Trials on a minibinder for a Schistocephalus solidus SPATA6 domain

The target is the N-terminal domain of spermatogenesis-associated protein 6 from Schistocephalus solidus, which may be one domain of a longer protein. Its sequence is: MPALKFEGTLILKRLFPVDTYLNYRDDVCVFINIFDTVKLSKLSEPTFPLEIHEIFSFEKVFYDASSSYDLCRKLEDIPVTIELRQVTDCHRGGSLLAYFDGNARDLFDPCPVFCSTLGTNRELLMRSNKSSSPRLEFSTSTKIVPYVPSPPVNSVCSSVT
The binder is a minibinder of 63 residues, and the starting design reads: PSREERHEFFQMYLELLVYIKRAPDSKEKERLKREVEEANEEKDFKKGLRDLRKLYDYVKRNQ

The predicted pose of the binder on its target:
């Protein structure tokens, strides 16, 4: 049974506060954890809307997926964490200003065929311990392909081919 | 501390929140974690950065 590889690209665009007030002028960034892989946006001044415009690529091989439909169903069980954090001296890893917890199927919205899918512009609602909830503007693209492991390299230690 | 040092600390710390479970539990891992916590309690950034680098390297080597 051939394995399948999911390739997902997350494009973060802008982050809009509704009524977010910051007491500090320290830099902010966005933290992303998908497939147990951490990505961080560049640091920026806390001027809203944040202009992020960064592309983050993720991939995972599914050795036990029987089809692209089965892979998409397995994505429902994969957590997605996205956090807005501020780099302050007061906290290890900075201050958590807002967060989103979801799953990879909802975030990436993949097509279950072996093709590339370019998603539309969407927004997700982040939660905050303040009175307002930021909105994160994003889009995704996805690809599901057969996974073809590289052949073993023969006895040449330098891997000359 | 410089902006670059604060960024390095911040990035390593956030990565470690996810990656530290990949390294096996050991007395060395717990000692390294405790040293980072102690530097934070002392508010000694330079010591904290050095200790965090050690923990980060340990996790990267042992995952």

The structures and outcomes here are all computed; they reflect predicted interface quality, and no experiment stands behind them.

The site on the target combines strand residues (Cys29, Phe31, Asn33, Val38, Lys39, Leu40, Arg85) with loop residues (Asp27, Asp36, Ser41, Lys42, Leu43, Ser44, Glu45, Val87, Arg92, Gly93). It is a greasy patch with acids at Asp27 and Asp36 and a base at Arg92. The starting binder covers it mostly with helix 1. There, Phe10 and Leu14 sit on the greasy patch, Arg6 pairs with target Asp26, and Lys21 pairs with target Asp36. On helix 2, Asn40 lies against target Arg92. Each trial below mutates the running best, which changes only when a variant is predicted to do better.

Trial 1 tests His7Arg/Phe10Met/Asn40Asp. It is this variant whose binding to the target is assessed here, and that binding is predicted to be far stronger than that of the running best. On helix 1, His7 only packed on target Leu43; Arg7 also packs on Leu40 and hydrogen-bonds to the backbones of Leu40 and Ser41. Met10 keeps Val87 and Gly93 and adds Leu40, but gives up Cys29 and Leu43. Asp40 hydrogen-bonds to target His91 and to the backbone of Arg92, where Asn40 only packed. An acid probably suits the neighborhood of basic Arg92, but the three mutations share the credit. All three carry forward.

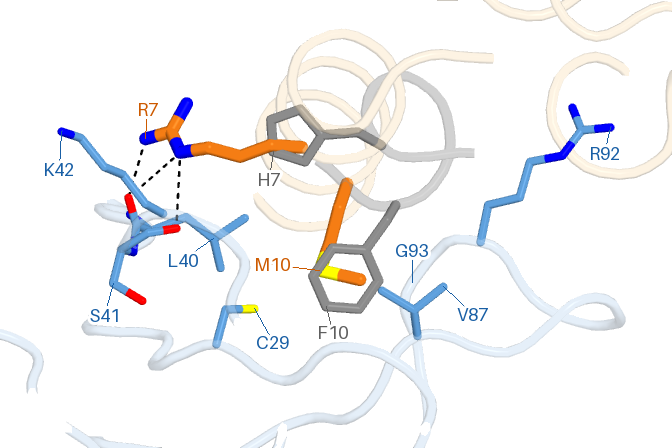
Phe10Met and His7Arg, with the old side chains in gray, the new ones in orange and target residues including Leu40, Ser41, Val87 and Gly93 in blue. Here and below, any dashes link polar atoms that lie close in one sampled model; the text follows the consensus of the predictions, so the two can differ.

Trial 2 tests Asp40Glu/Glu42Trp/Phe45Glu. The predicted affinity conferred by these mutations trails that of the running best. Glu40 keeps the charge of Asp40 but only packs on target Arg92, losing the hydrogen bonds to His91 and Arg92. In the next loop, residue 42 loses its backbone hydrogen bond to Arg92, and Trp42 hardly meets that residue. On helix 3, Phe45 packed on Arg92, while Glu45 has no lasting contact. The longer acid may not fit where Asp40 did, though the trial cannot separate the three changes. The running best stands.

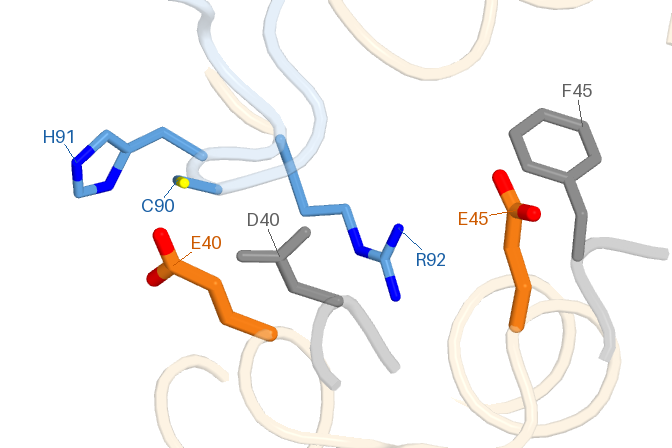
Asp40Glu and Phe45Glu near target residues Cys90, His91 and Arg92.

Trial 3 tests Leu14His/Arg22Lys. Here the pair raises predicted binding, by a plain margin. In the middle of helix 1, Leu14 packed on target Phe31 and Arg85. His14 keeps Phe31, takes up Val38 and Gly93, and hydrogen-bonds to the backbone of Gly93. Lys22, further along the helix, holds the same salt bridge and packing with target Asp36 that Arg22 had. The likeliest source of the gain is the polar contact at His14, which a leucine side chain cannot make, but the mutations were not tested apart. Both carry forward.

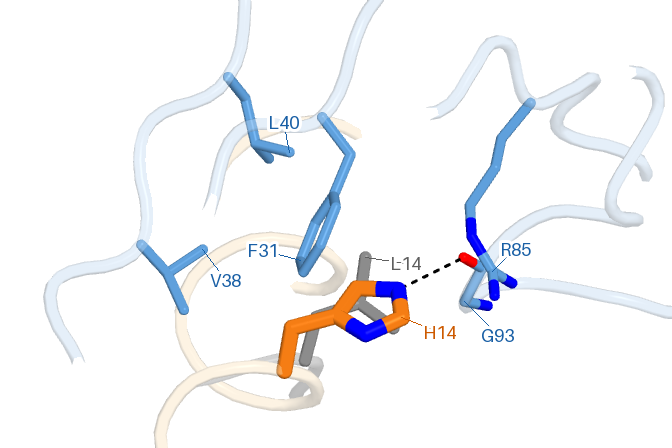
Leu14His beside target residues Phe31, Val38, Leu40, Arg85 and Gly93.

Trial 4 tests Arg7Met/Glu42Ser. Binding of this variant is predicted to be on par with that of the running best. Met7 loses the hydrogen bonds to the backbones of target Leu40 and Ser41, but still packs on Leu40 and Leu43 and adds Lys42. Ser42 keeps the hydrogen bond from its own backbone to Arg92, which does not depend on the glutamate side chain. Greasy packing by Met7 may make up for the lost polar contacts. With no predicted gain, the running best stays as it was, with Arg7 and Glu42.

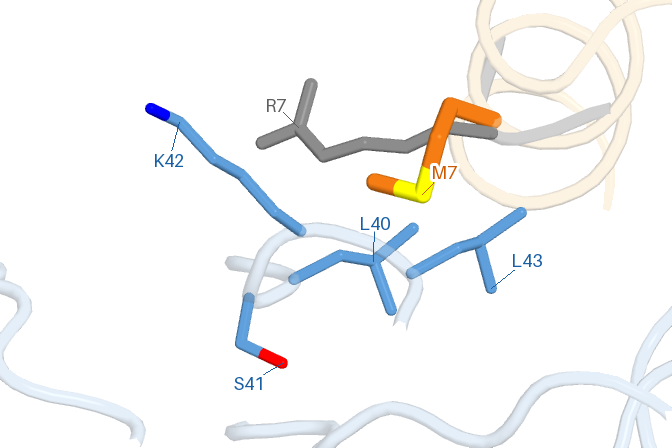
Arg7Met over target residues Leu40, Ser41, Lys42 and Leu43.

Trial 5 tests Arg7His/His14Leu. The affinity conferred by the pair is predicted to fall far short of the running best. His7 still packs on target Leu40 and Leu43 and bonds to the backbone of Ser41, but no longer to that of Leu40. Leu14 packs on Phe31, Arg85 and Gly93, without the hydrogen bond to the Gly93 backbone. Gln11 also loses its bond to the backbone of Val38. The loss of polar contacts is a reasonable explanation, shared between two positions. Neither mutation is kept.

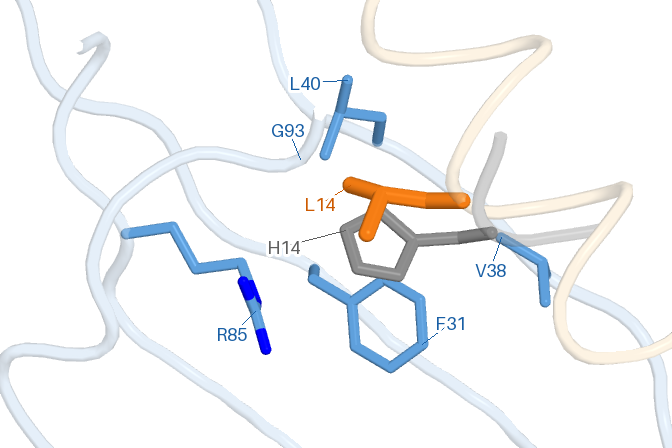
His14Leu, in the trial with Arg7His, beside target residues Phe31, Val38, Leu40, Arg85 and Gly93.

Trial 6 tests Arg6Trp/Glu15Ser. Here the pair lowers predicted binding, and by a lot. In the running best, Arg6 forms a salt bridge with target Asp27 and packs on Leu43; Trp6 packs on Val87 instead. Glu15 packed on target Val38, which the smaller Ser15 scarcely reaches. Asp40 also loses its backbone hydrogen bond to Arg92. Trp6 has no charge to offer Asp27, which probably hurts, although Ser15 may contribute too. The running best is unchanged.

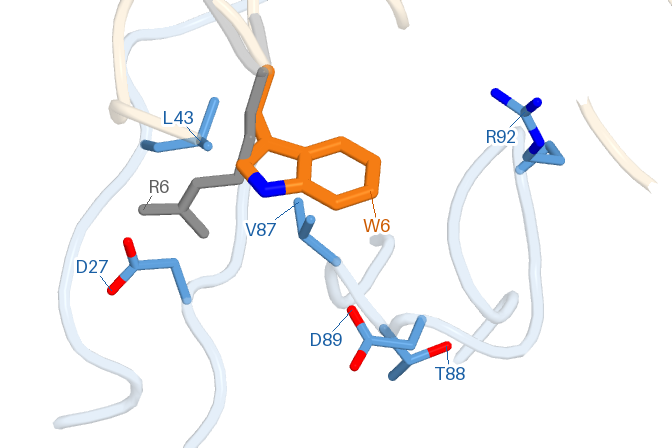
Arg6Trp near target residues Asp27, Leu43, Val87, Thr88, Asp89 and Arg92.

Trial 7 tests Met10Glu/Phe45Trp. It is a variant predicted to bind far more weakly than the running best. Met10 sits at the heart of the interface, on target Cys29, Leu40, Arg85, Val87 and Gly93, and Phe45 packs on Arg92. The model does not settle on a trustworthy placement for the variant, so its new contacts cannot be read. A charged side chain in so greasy a spot is a likely culprit, but Trp45 changed at the same time. Both are dropped.

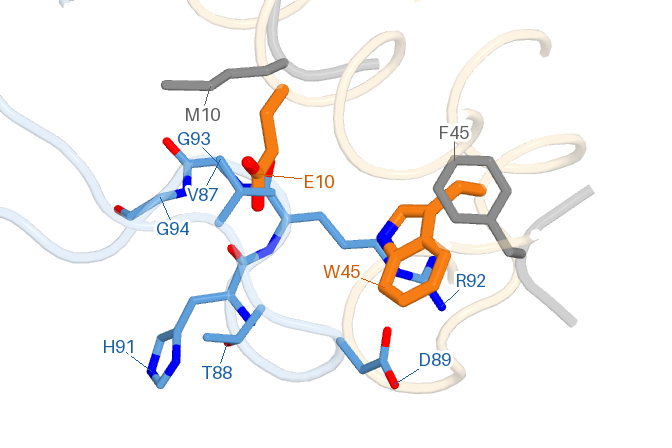
Met10Glu and Phe45Trp, with the variant laid onto the earlier design's pose, near target residues Val87, His91, Arg92 and Gly93.

Trial 8 tests His14Leu/Glu42His. The predicted affinity of this variant is far below that of the running best. Leu14 again packs on target Phe31, Arg85 and Gly93 and again lacks the hydrogen bond to the Gly93 backbone. His42 has no lasting contact, so the backbone bond to Arg92 is gone as well. Met10 loses Cys29 and Leu40. Leu14 has now appeared in two poor variants, each time with a different partner, which points to position 14 without proving it. The running best stands.

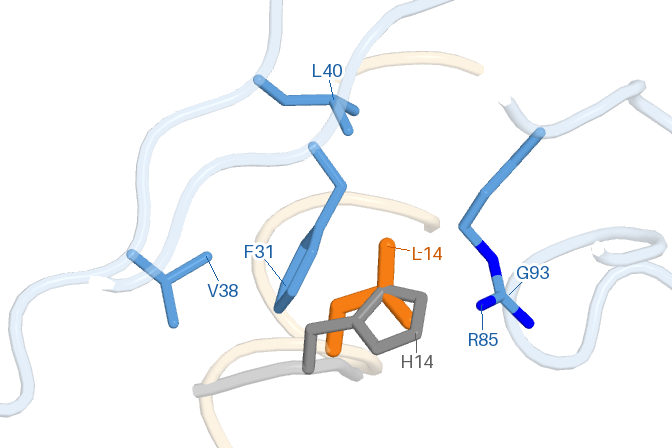
His14Leu, in the trial with Glu42His, beside target residues Phe31, Val38, Leu40, Arg85 and Gly93.

Trial 9 tests Arg6Leu/Gln11Val/Lys43Arg. Here the three together sharply lower predicted binding. Leu6 packs on target Leu43, Val87 and Cys90 but gives up the salt bridge with Asp27. Val11 still packs on Leu40 but cannot make the side-chain hydrogen bond that Gln11 made to the backbone of Val38. Arg43, in the loop, gains a salt bridge with target Asp89 and contacts with His91. Those gains apparently do not repay the polar contacts lost on helix 1. None of the three is kept.

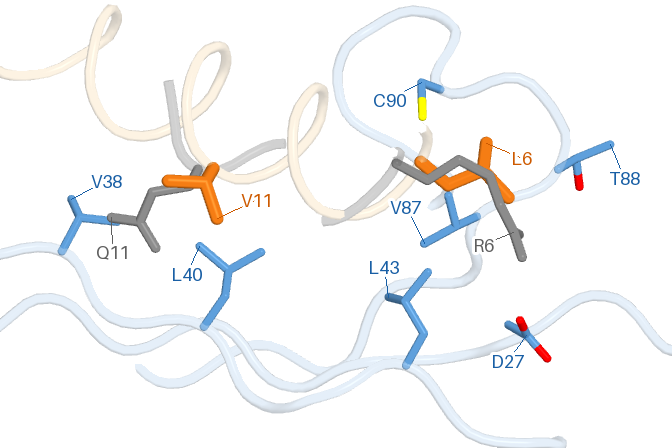
Arg6Leu and Gln11Val near target residues Asp27, Val38, Leu40, Leu43, Val87 and Cys90.

Trial 10 tests Phe9Leu/Gln11Thr/Val18Lys. Binding of this variant is predicted to be far weaker than that of the running best. Leu9 still packs on target Arg92. Thr11 hardly meets Leu40 and loses the bond to the Val38 backbone. Lys18 does more than Val18 did, packing on Asp36 and Val38 and hydrogen-bonding to the Asp36 backbone. The shorter Thr11 is therefore the more likely weak point, though the contacts do not settle it. The running best is unchanged.

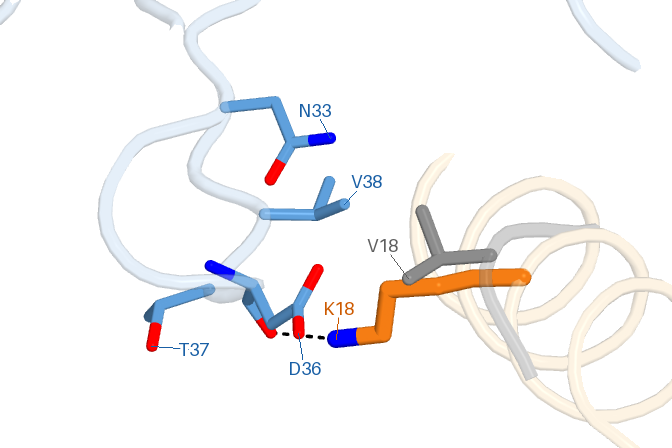
Val18Lys near target residues Asn33, Asp36, Thr37 and Val38.

Trial 11 tests Arg3Lys/Phe9Ile/Phe45Tyr. The predicted affinity trails that of the running best by a plain margin. Lys3, near the start of helix 1, keeps the salt bridge with target Asp27 and the packing on Leu43. Ile9 moves from Arg92 to Cys90 and His91, and Tyr45 moves from Arg92 to His91. Arg7 loses its hydrogen bonds to the backbones of Leu40 and Ser41. Since Lys3 keeps its charge pairing, the cost may lie elsewhere, but no single mutation can be blamed. The running best stands.

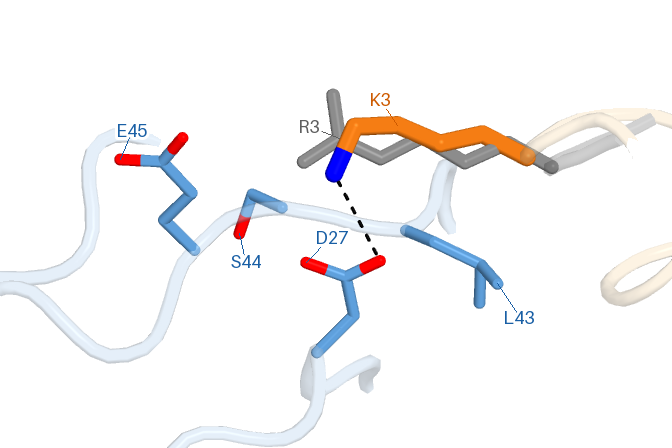
Arg3Lys near target residues Asp27, Leu43, Ser44 and Glu45.

Trial 12 tests Arg3His/Val18Ile. Here the pair lowers predicted binding, plainly but not drastically. His3 still packs on target Leu43, but a hydrogen bond to Asp27 replaces the salt bridge. Ile18 packs on Asp36 just as Val18 did. Histidine is often uncharged, so it may be a weaker partner for an acid than arginine is. Arg7 also loses its packing on Leu40. Neither mutation is carried forward.

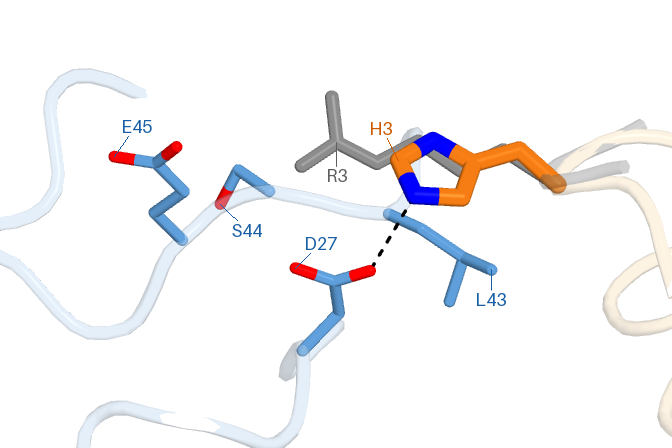
Arg3His near target residues Asp27, Leu43, Ser44 and Glu45.

Trial 13 tests Met10Asp/His14Leu. It is a variant whose binding is predicted to be far weaker than that of the running best. The binder now settles in a different pose, so contacts cannot be compared one for one. In that pose Asp10 reaches only target Val87, while Leu14 packs on Phe31, Leu43, Val87 and Gly93. A small acid cannot replace the greasy cover Met10 gave, which may be why the pose shifts. The running best stays.

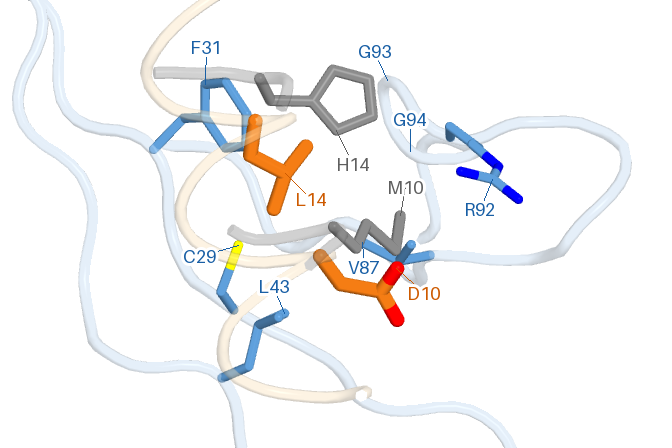
His14Leu and Met10Asp, with the old binder laid onto the new pose, near target residues Cys29, Phe31, Leu43, Val87 and Gly93.

Trial 14 tests Met10Trp/Glu15Val. The affinity of this variant is predicted to be far below that of the running best. The model gives no dependable placement, so what Trp10 and Val15 touch is unknown. Trp10 is greasy, so polarity is not the problem there; its bulk may be, in a spot that Met10 fills. Val15 could also share the blame. Both are dropped.

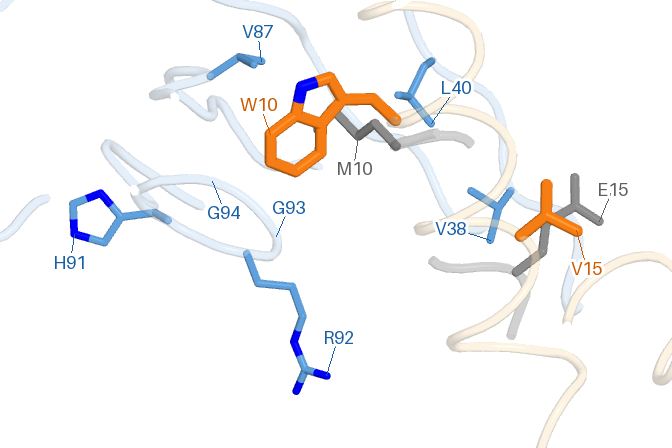
Met10Trp and Glu15Val near target residues Val38, Leu40, Val87, Arg92 and Gly93.

Trial 15 tests Glu42Arg/Lys43Gln. Here the loop pair greatly lowers predicted binding. Arg42 has no lasting contact, and the backbone hydrogen bond to target Arg92 disappears. Gln43 just grazes Asp89, where Lys43 just grazed Arg92. Like charges at binder Arg42 and target Arg92 may repel, but Trp42 and His42 lost the same bond without that clash, so charge cannot be the whole story. The running best is unchanged.

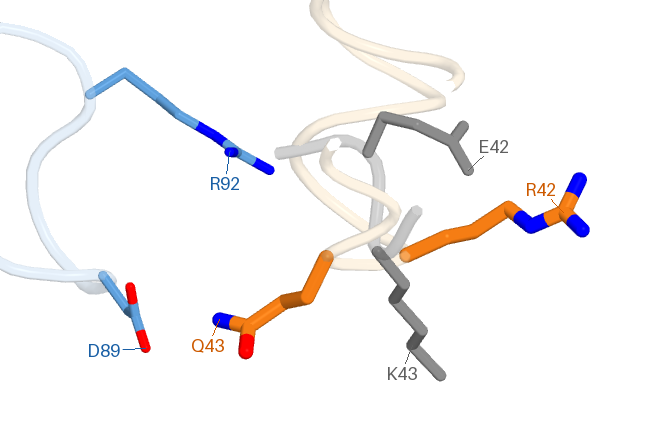
Lys43Gln and Glu42Arg near target residues Asp89 and Arg92.

Trial 16 tests Arg7His/His14Phe/Asp40Asn. Binding of this variant is predicted to be weaker than that of the running best. His7 matches the contacts of Arg7. Phe14 packs on target Phe31, Leu40, Arg85 and Gly93 but cannot bond to the Gly93 backbone. Asn40 packs on His91 and loses its backbone bond to Arg92. The losses at 14 and 40 are the likelier causes, and they cannot be separated. None of the three is kept.

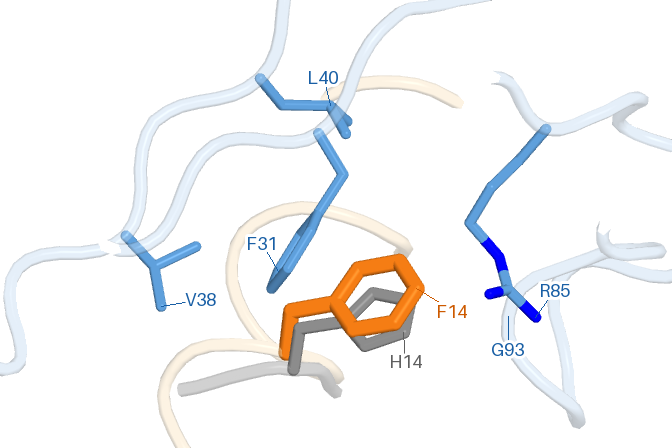
His14Phe beside target residues Phe31, Val38, Leu40, Arg85 and Gly93.

The overall best is the design from trial 3, which carries His7Arg/Phe10Met/Leu14His/Arg22Lys/Asn40Asp and is predicted to bind far better than the start. Its sequence is: PSREERREFMQMYHELLVYIKKAPDSKEKERLKREVEEADEEKDFKKGLRDLRKLYDYVKRNQ

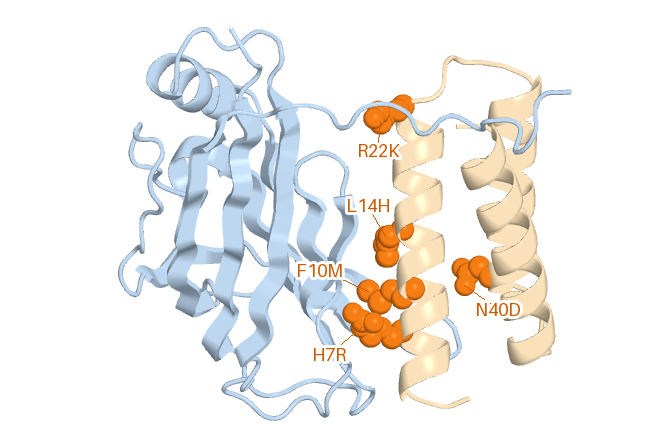
The whole final complex, with the target in pale blue, the binder in pale orange and the side chains that differ from the start as orange spheres.

What the predictions favor is a helix 1 that covers the greasy patch and places polar groups at its edges. Position 10 is central: methionine does best, while Glu, Asp and Trp each appear in variants that fall far behind. Position 14 favors histidine, which packs and also bonds to the Gly93 backbone; Leu and Phe lose that bond, and every variant carrying them is predicted to be worse, though always alongside another mutation.

Positions 3 and 6 favor arginine facing target Asp27, and uncharged Trp or Leu at 6 looks costly. Lysine at 3 keeps the salt bridge, but its own effect is unresolved. Position 11 favors glutamine, since Val and Thr both lose the bond to the Val38 backbone. Position 22 needs a positive charge for Asp36, and Lys or Arg supplies it. Position 7 is more forgiving: Met in place of Arg, tested with Ser42, is predicted to do equally well.

Around target Arg92, Asp40 looks better than Glu or Asn, and Phe45 offers useful packing. At position 42, what seems to matter is the backbone bond: Ser keeps it, while Trp, His and Arg lose it. The things to avoid are charge or excess bulk at 10, loss of the polar contact at 14, and loss of positive charge near Asp27. Because most mutations were tested in groups, these are leanings rather than rules.